# Ranking nanobody variants against SepF

The target is cell division protein SepF from Eubacteriales: MEDNLDWEEPLTLEDVADLPRYQAESFSDAPELIQWVRKEEPFVLSVEDMPSEISRRIVDFLCGAVFLAGGRIRRLTMDHFLITPPED

The starting binder is a nanobody: ELQLVESGGGLVQAGGSLTVSCAASGRPFSDYRTGWSRQAPGKERELVAGIFLDGSLLYADTVKGRFTISRDNAKNTLYLQMNSLKPEDTAMYYCAAVRMPPNGISSGYWGQGTQVTVSG

Here is the predicted structure of the unmutated complex.
Amino acid sequence: MEDNLDWEEPLTLEDVADLPRYQAESFSDAPELIQWVRKEEPFVLSVEDMPSEISRRIVDFLCGAVFLAGGRIRRLTMDHFLITPPED
Amino acid sequence: ELQLVESGGGLVQAGGSLTVSCAASGRPFSDYRTGWSRQAPGKERELVAGIFLDGSLLYADTVKGRFTISRDNAKNTLYLQMNSLKPEDTAMYYCAAVRMPPNGISSGYWGQGTQVTVSG
């Protein structure tokens, strides 16, 4: 039985090592990130080494955009996120 | 539990305008990234417009300049004002609200949709 805190079984960065990775550098990456989402292929977003204010904005943006496009985003580490396309 | 109810859809002639609304209950809309998506028959659901936690806005290229998203947090209601409507805007319009728990997977809510049909 899955726990009641909305946690699924953990995935690690190693579990998805073969997926494409996007290293974000600034909020101006947002248009290109949308194009990656529209490809409907899974990928990993890295915000490693970004100022927290900027990384928070990018993650917030992508969280909304991915969901509105029908996909999912999940946190893998403090700085890495897995984006998966719609399955339905 | 957040519940979303869309309204305001209908039949409109090309070139016309229409505003659709999404009333939220159960929790404040301001806690969520919110937006509109649409789905035409036989097509995939597509993002139309979004409002994010910092107030920033996103529009699909196909609607930019014609559609305006807004949110009234006091009324817990999201709006989409659609101007210069085209037949290709015909779709079921869905309201959405989404959040990401700190160490979880994004989760969210969809309304049941409101139909917009543009003739002409």
């Amino acid at each position: 039985m899955e726990d009641n805190l909305d946690w699924e079984e953990p995935l690690t960065l190693e579990d998805v090592a073969d997926l494409p990775r996007y290293q974000a550098e600034s909020f101006s990456d947002a248009p290109e990130l949308i194009q990656w989402v529209r490809k409907e292929e899974p990928f990993v977003l890295s915000v490693e080494d970004m100022p927290s204010e900027i990384s928070r904005r990018i993650v917030d943006f992508l969280c909304g955009a991915v969901f509105l496009a029908g996909g999912r985003i999940r946190r893998l580490t403090m700085d890495h996120f897995l984006i998966t396309p719609p399955e339905d | 539990e957040l519940q979303l109810v869309e309204s305001g859809g209908g039949l409109v002639q090309a070139g016309g305008s229409l505003t659709v609304s999404c009333a939220a209950s159960g929790r404040p809309f301001s806690d969520y990234r919110t937006g509109w998506s649409r789905q035409a028959p036989g097509k995939e659901r597509e993002l139309v417009a979004g409002i994010f936690l910092d107030g920033s806005l996103l529009y699909a290229d196909t609607v930019k300049g014609r559609f305006t998203i807004s949110r009234d947090n006091a009324k817990n209601t999201l709006y989409l004002q659609m101007n210069s409507l085209k037949p290709e805007d015909t779709a079921m319009y869905y309201c959405a609200a989404v959040r990401m728990p700190p160490n979880g997977i994004s989760s969210g809510y969809w309304g049941q949709g409101t139909q917009v049909t543009v003739s002409g």

The site centres on a target helix, with charged Arg56, Arg57 and Asp60 at one end and a largely nonpolar stretch of Phe61, Cys63, Gly64, Ala65, Phe67 and Leu68 beyond. Neighbouring target strands contribute Ile73, Arg75 and Phe81.

All structures and outcomes here are computed, so experiments could show different effects on binding. Numbering runs sequentially along each chain rather than by an antibody scheme, and residues are the binder's unless marked as the target's. The starting design is the first running best, and substitutions carry forward only when a candidate takes over that place.

## Candidate 1

What happens with F52L, A97L and I105Q? In CDR2, Phe52 rests on target Phe61 and Gly64. In CDR3, Ala97 grazes target Phe67, and Ile105 lies against target Arg72 and Arg74.

Prediction: The combination is neutral. Leu52 meets target Asp60 and Phe61, while Leu97 and Gln105 keep the same partners, suggesting that position 105 need not be hydrophobic.

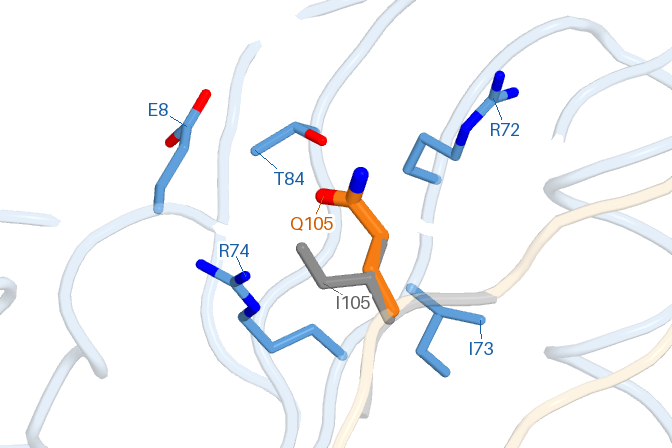
I105Q near target Arg72 and Arg74, with the old side chain gray, the new one orange and target residues blue. Dashes in these pictures mark polar contacts in a single prediction; a bond that most other predictions lack is treated as absent in the text.

## Candidate 2

How do F52R and L53V fare in CDR2? Phe52 covers target Phe61 and Gly64, and Leu53 touches target Asp60, also hydrogen-bonding to it through the backbone.

Prediction: The pair underperforms in silico, and no reliable binding arrangement emerges. A charged arginine probably suits this nonpolar patch poorly, though Val53 may share responsibility.

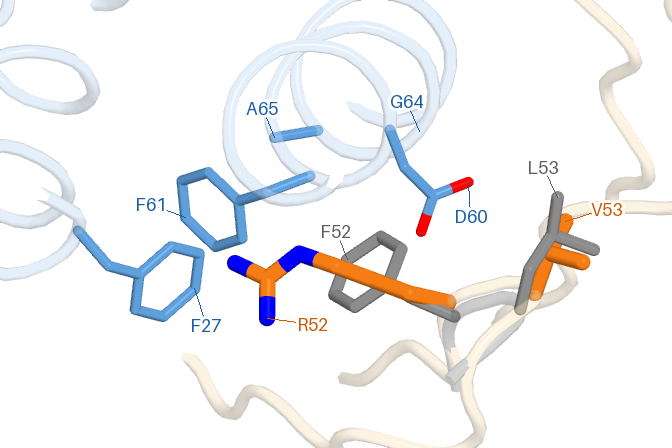
F52R and L53V, overlaid on the earlier pose, near target Asp60, Phe61 and Gly64.

## Candidate 3

Do N103H and Y109K matter in CDR3? Asn103 only brushes target Arg75, as Tyr109 does target Phe67.

Prediction: The candidate scores about level with the running best. His103 has no stable partner and Lys109 remains marginal, so little seems to be lost or gained.

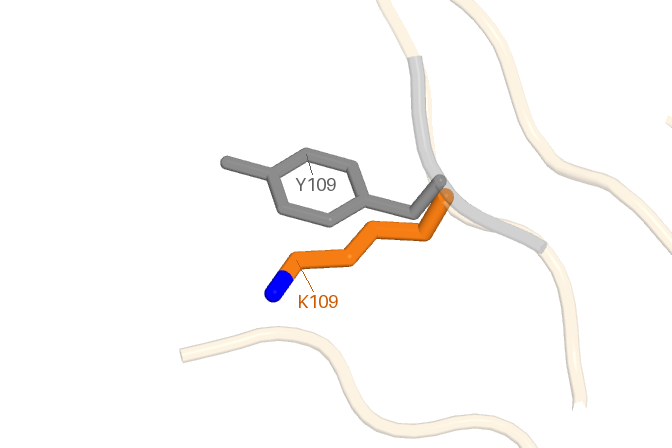
Y109K, with no target residue close enough to draw.

## Candidate 4

What about N103W with I105T? Asn103 skims target Arg75, and Ile105 leans on target Arg72 and Arg74.

Prediction: Predicted affinity is essentially unchanged. Trp103 lies against target Arg75 and Thr77, and Thr105 keeps both partners. Added contact does not necessarily bring a benefit.

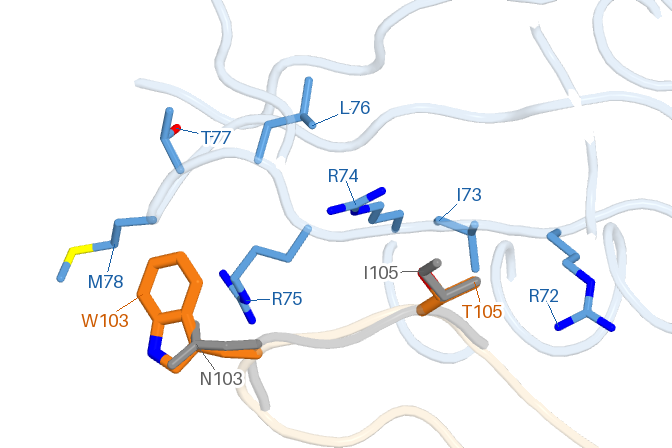
I105T and N103W near target Arg72, Arg74, Arg75 and Thr77.

## Candidate 5

What follows from L58M, V98L and S106W? Leu58 in CDR2 touches target Phe61. In CDR3, Val98 sits on target Cys63 and Phe67, while Ser106 touches target Ile73 and hydrogen-bonds to its backbone.

Prediction: The candidate scores far below the running best and cannot be placed with confidence. Extra bulk at 98 or 106 may crowd the interface, but the effects are not separable.

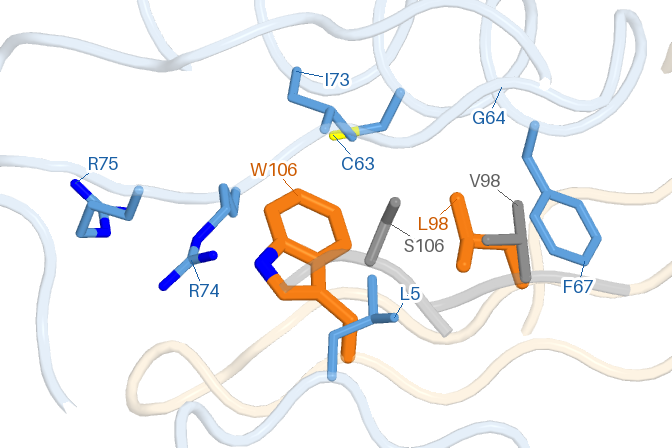
S106W and V98L near target Cys63, Phe67 and Ile73.

## Candidate 6

What does G35P do alone? Gly35 in CDR1 makes faint contact with target Leu68.

Prediction: It is predicted to be strongly deleterious, leaving the bound structure uncertain. Proline restricts the backbone and removes an amide hydrogen, which could disturb the nanobody's own fold.

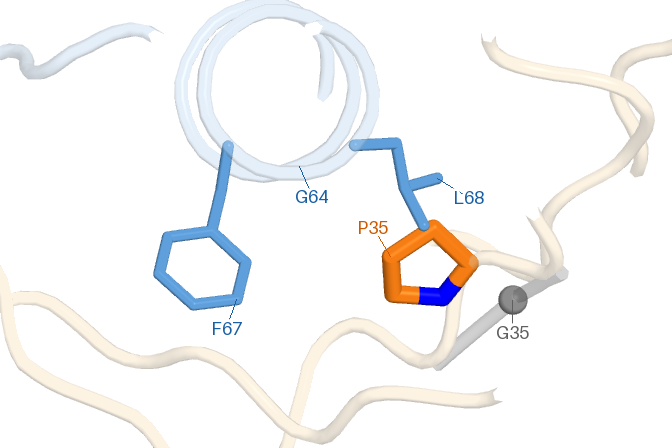
G35P, overlaid on the earlier pose, near target Gly64, Phe67 and Leu68.

## Candidate 7

How does R33S compare? Arg33 in CDR1 lies across target Asp60, Cys63 and Gly64, forming a salt bridge with the aspartate.

Prediction: It outperforms the running best in silico, and R33S carries forward. Ser33 hardly reaches the target, and both the salt bridge and Leu53's backbone hydrogen bond disappear. However, Phe52 gains target Leu68, while Asp54 settles against target Arg57 and escapes the like charge of target Asp60. The smaller residue probably lets CDR2 sit better on the helix.

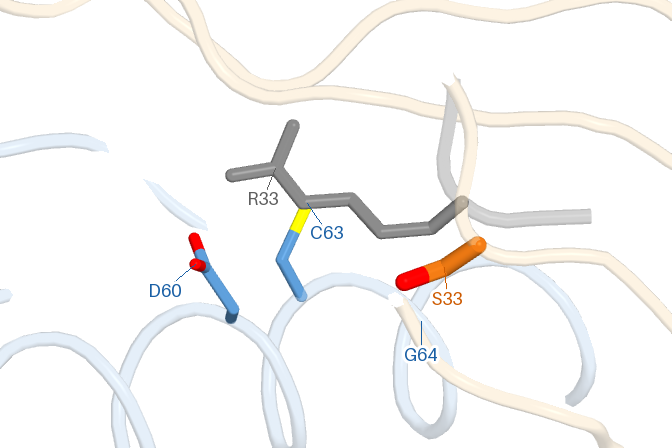
R33S near target Asp60, Cys63 and Gly64.

## Candidate 8

What comes of G35V, M100V and N103Y? Met100 in CDR3 nestles among target Cys63, Ile73 and Phe81. Gly35 grazes target Leu68, and Asn103 target Arg75.

Prediction: Predicted affinity is much lower, with no dependable model of the complex. As with proline, position 35 may not accommodate more than glycine, although shortening residue 100 could also contribute.

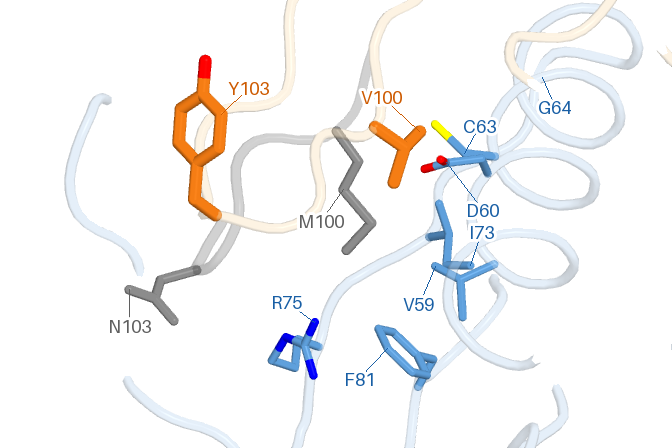
M100V and N103Y, overlaid on the earlier pose, near target Cys63, Ile73, Arg75 and Phe81.

## Candidate 9

What is the effect of M100G, which removes the side chain touching target Cys63, Ile73 and Phe81?

Prediction: The candidate scores below the running best. Gly100 retains only a trace of contact with target Cys63, though Val98 gains target Gly64. The hydrophobic patch between helix and strands apparently needs covering.

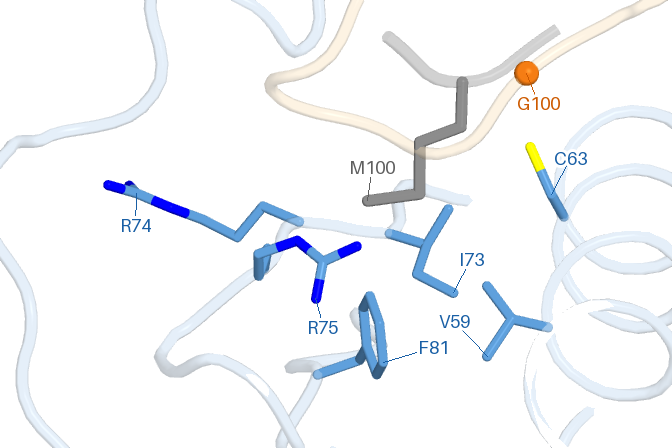
M100G near target Cys63, Ile73 and Phe81.

## Candidate 10

Does G104M make a difference? Gly104 in CDR3 now only skims target Arg74 and Arg75.

Prediction: The substitution is predicted to be neutral. Met104 rests against target Arg75, but a nonpolar chain beside a charged residue may offer little.

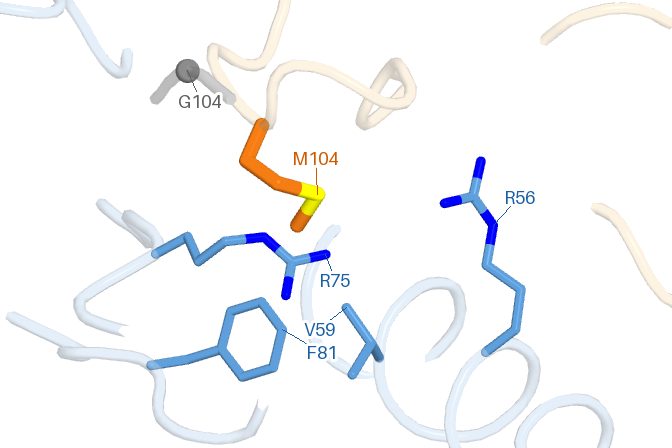
G104M near target Arg56, Arg75 and Phe81.

## Candidate 11

And G108A, which adds a methyl group where Gly108 in CDR3 brushes target Phe67?

Prediction: It underperforms in silico. Ala108 makes fuller contact with target Phe67, so the contacts do not explain the result. The loop may depend on glycine's small size or backbone freedom.

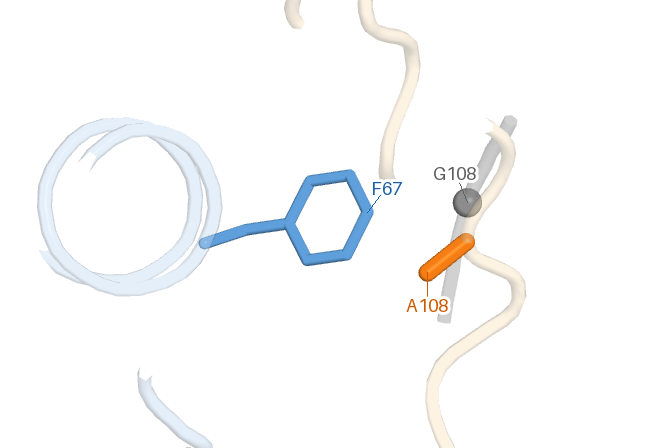
G108A beside target Phe67.

## Candidate 12

How do M100F and S106V act together? Met100 touches target Cys63, Ile73 and Phe81, and Ser106 hydrogen-bonds to the backbone of target Ile73.

Prediction: Predicted affinity is higher, making this the running best. Phe100 keeps methionine's partners, adds target Val59, Arg74 and Arg75, and hydrogen-bonds through its backbone to target Arg56, which Pro102 now touches too. Val106 trades serine's hydrogen bond for packing against target Cys63 and Ile73. Fuller hydrophobic coverage is a plausible reason, though neither substitution can be credited alone.

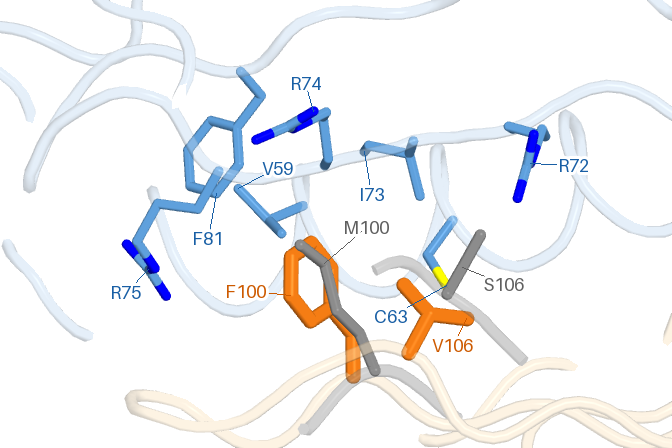
M100F and S106V near target Val59, Cys63, Ile73 and Phe81.

## Candidate 13

What do P102Q, G108I and Y109V do to CDR3? Pro102 leans on target Arg56, and its backbone hydrogen-bonds to target Arg75. Gly108 and Tyr109 graze target Phe67.

Prediction: The set is predicted to be strongly deleterious, and its placement is unresolved. Since even alanine is unfavorable at 108, isoleucine is a reasonable suspect.

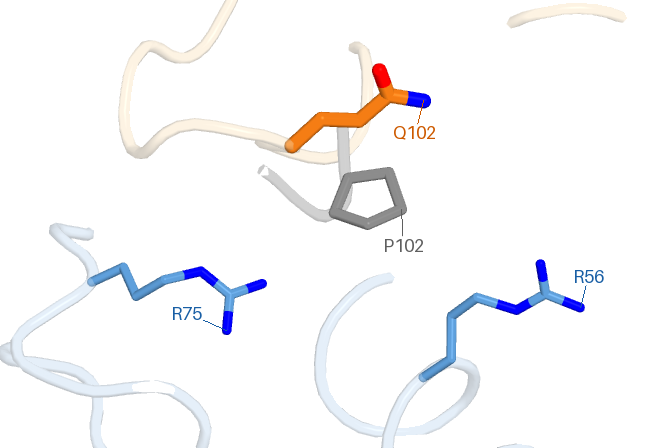
P102Q near target Arg56 and Arg75.

## Candidate 14

Where do V98T, F100Y and P101Q rank? Val98 touches target Cys63 and Phe67, Phe100 covers the patch around target Ile73 and Phe81, and Pro101 brushes target Arg56 and Arg75.

Prediction: They score far below the running best. Thr98 loses target Cys63, Tyr100 and Val106 both lose target Ile73, and Gln101 finds no lasting partner. The two new hydroxyl groups may be costly to bury against a nonpolar surface.

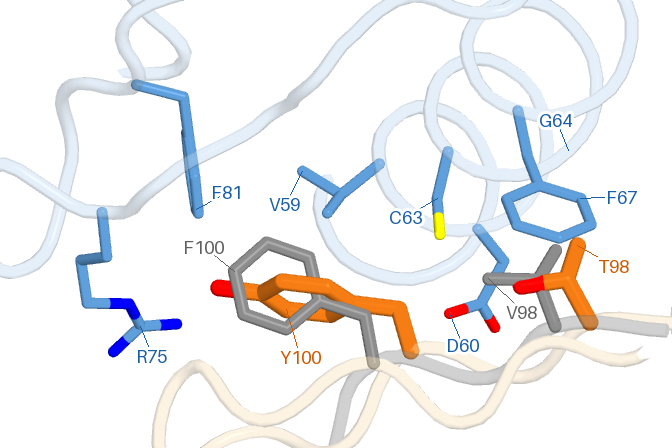
F100Y and V98T near target Val59, Cys63, Phe67 and Phe81.

## Candidate 15

What happens with F52Y and R99W? Phe52 now spans target Phe61, Gly64, Ala65 and Leu68, while Arg99 in CDR3 scarcely meets target Cys63.

Prediction: The pair underperforms by a wide margin in silico, yielding no trustworthy pose. Tyrosine's hydroxyl may fit poorly against the helix, or tryptophan may distort CDR3.

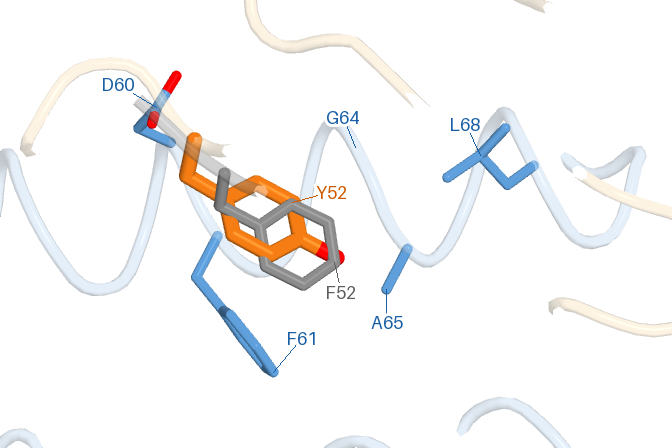
F52Y near target Phe61, Gly64, Ala65 and Leu68.

## Candidate 16

How do F100M, P101D and P102D fare? Phe100 covers the patch around target Ile73 and Phe81. Pro101 grazes target Arg56 and Arg75, while Pro102 rests on the former and hydrogen-bonds to the latter.

Prediction: The set is predicted to be beneficial, and all three substitutions enter the running best. Asp102 forms a salt bridge with target Arg56, which Asp101 only brushes. Met100 retains target Val59, Ile73 and Phe81, though Val106 loses target Ile73. Charge complementarity probably outweighs the reduced packing, but no substitution is tested alone.

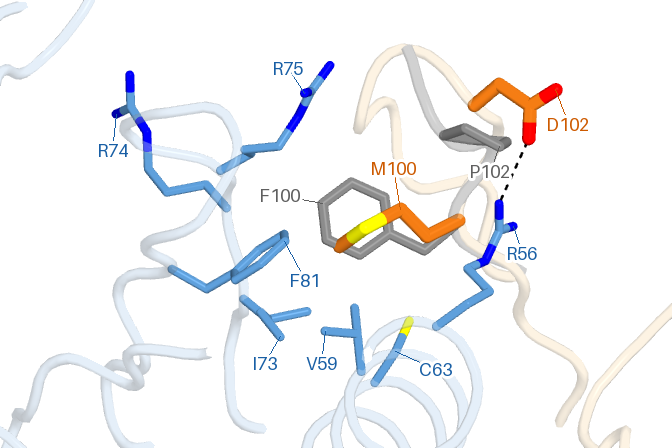
F100M and P102D near target Arg56, Val59, Ile73 and Phe81.

## Candidate 17

What follows from G50W, V98Y and R99P? Gly50 in CDR2 skims target Leu68, Val98 sits on target Cys63 and Phe67, and Arg99 grazes that cysteine.

Prediction: Predicted affinity is far lower, and no clear binding mode appears. Two large rings may crowd the helix, and proline could reshape CDR3.

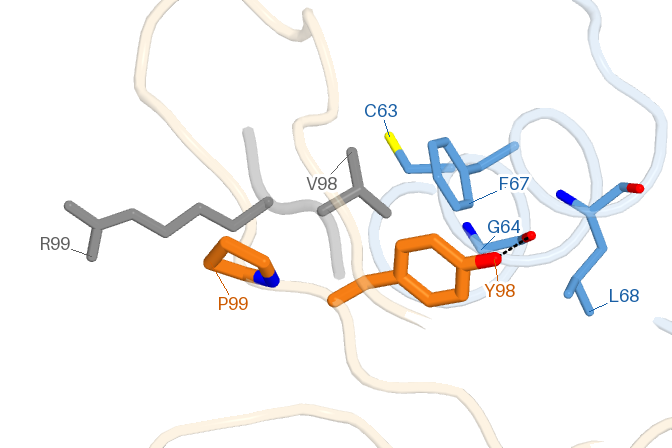
V98Y and R99P near target Cys63, Gly64, Phe67 and Leu68.

## Candidate 18

What about F52L with G108Y? Phe52 spans target Phe61, Gly64, Ala65 and Leu68, and Gly108 lightly touches target Phe67.

Prediction: This candidate scores far below the running best. Tyr108 presses on target Phe67, Leu52 loses target Ala65 and Leu68, and Val106 loses target Cys63, though Leu58 gains target Ala65. Because F52L appears in neutral candidate 1, bulk at 108 seems the likelier cause, although the surrounding sequence differs.

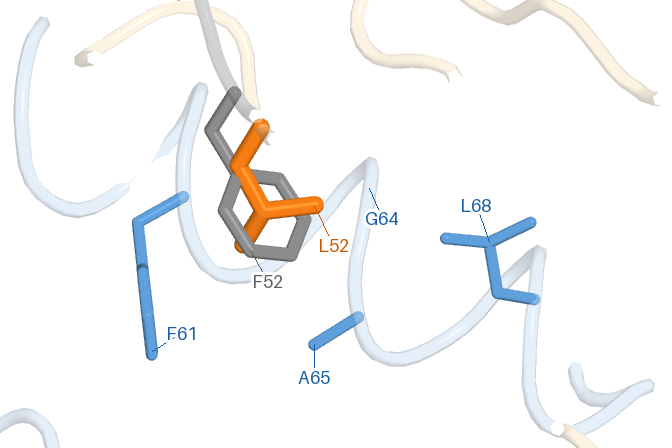
F52L near target Phe61, Gly64, Ala65 and Leu68.

## Candidate 19

How do L53Y and A96S compare? Leu53 rests on target Asp60, and Ala96 in CDR3 on target Phe67.

Prediction: Together they are predicted to be strongly deleterious. Tyr53 largely loses contact with target Asp60, while Ser96 stays against target Phe67. Either the lost packing or a hydroxyl beside the nonpolar ring could be responsible.

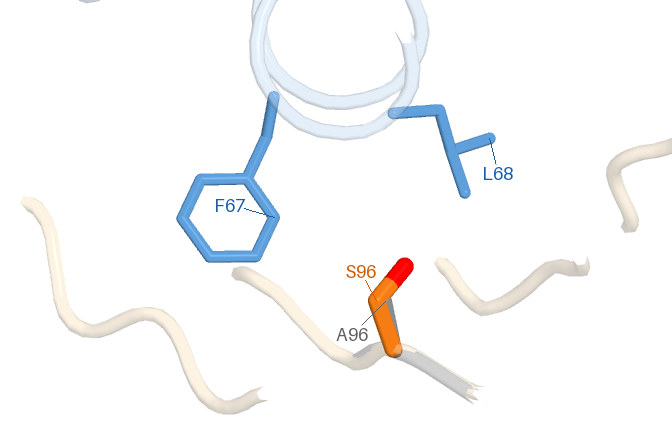
A96S near target Phe67 and Leu68.

## Which design ranks highest?

Candidate 16 is the overall best, with predicted affinity far above the start. It carries R33S, P101D, P102D and S106V, with position 100 back at methionine.

Its sequence is: ELQLVESGGGLVQAGGSLTVSCAASGRPFSDYSTGWSRQAPGKERELVAGIFLDGSLLYADTVKGRFTISRDNAKNTLYLQMNSLKPEDTAMYYCAAVRMDDNGIVSGYWGQGTQVTVSG

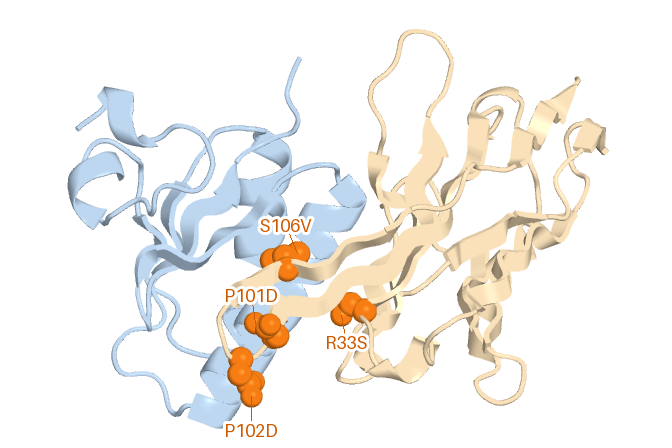
The whole final complex, with the target pale blue, the binder pale orange and side chains that differ from the start as orange spheres.

## What does SepF want from a binder?

The predictions favor closely fitting nonpolar side chains along the target helix. Phe52 covers target Phe61, Gly64, Ala65 and Leu68, supported by framework Leu47, while Ala96, Val98 and framework Trp110 gather around target Phe67. Position 100 suits a sizeable hydrophobic residue, methionine or phenylalanine, reaching target Val59, Ile73 and Phe81, with Val106 against target Cys63.

Around this core, the favored design pairs acids with arginines: Asp54 with target Arg57, Asp102 with target Arg56, and framework Asp61 with target Arg38. Fit seems to matter more than any one salt bridge, since serine outperforms arginine at 33. Positions 103 to 105 accept several substitutions without predicted gain.

The predictions argue against replacing Gly35 or Gly108 and against stripping the side chain from position 100. Less certainly, because those substitutions come in groups, they also disfavor extra bulk at 50, 98 and 106, and polar groups at 52, 96, 98 and 100.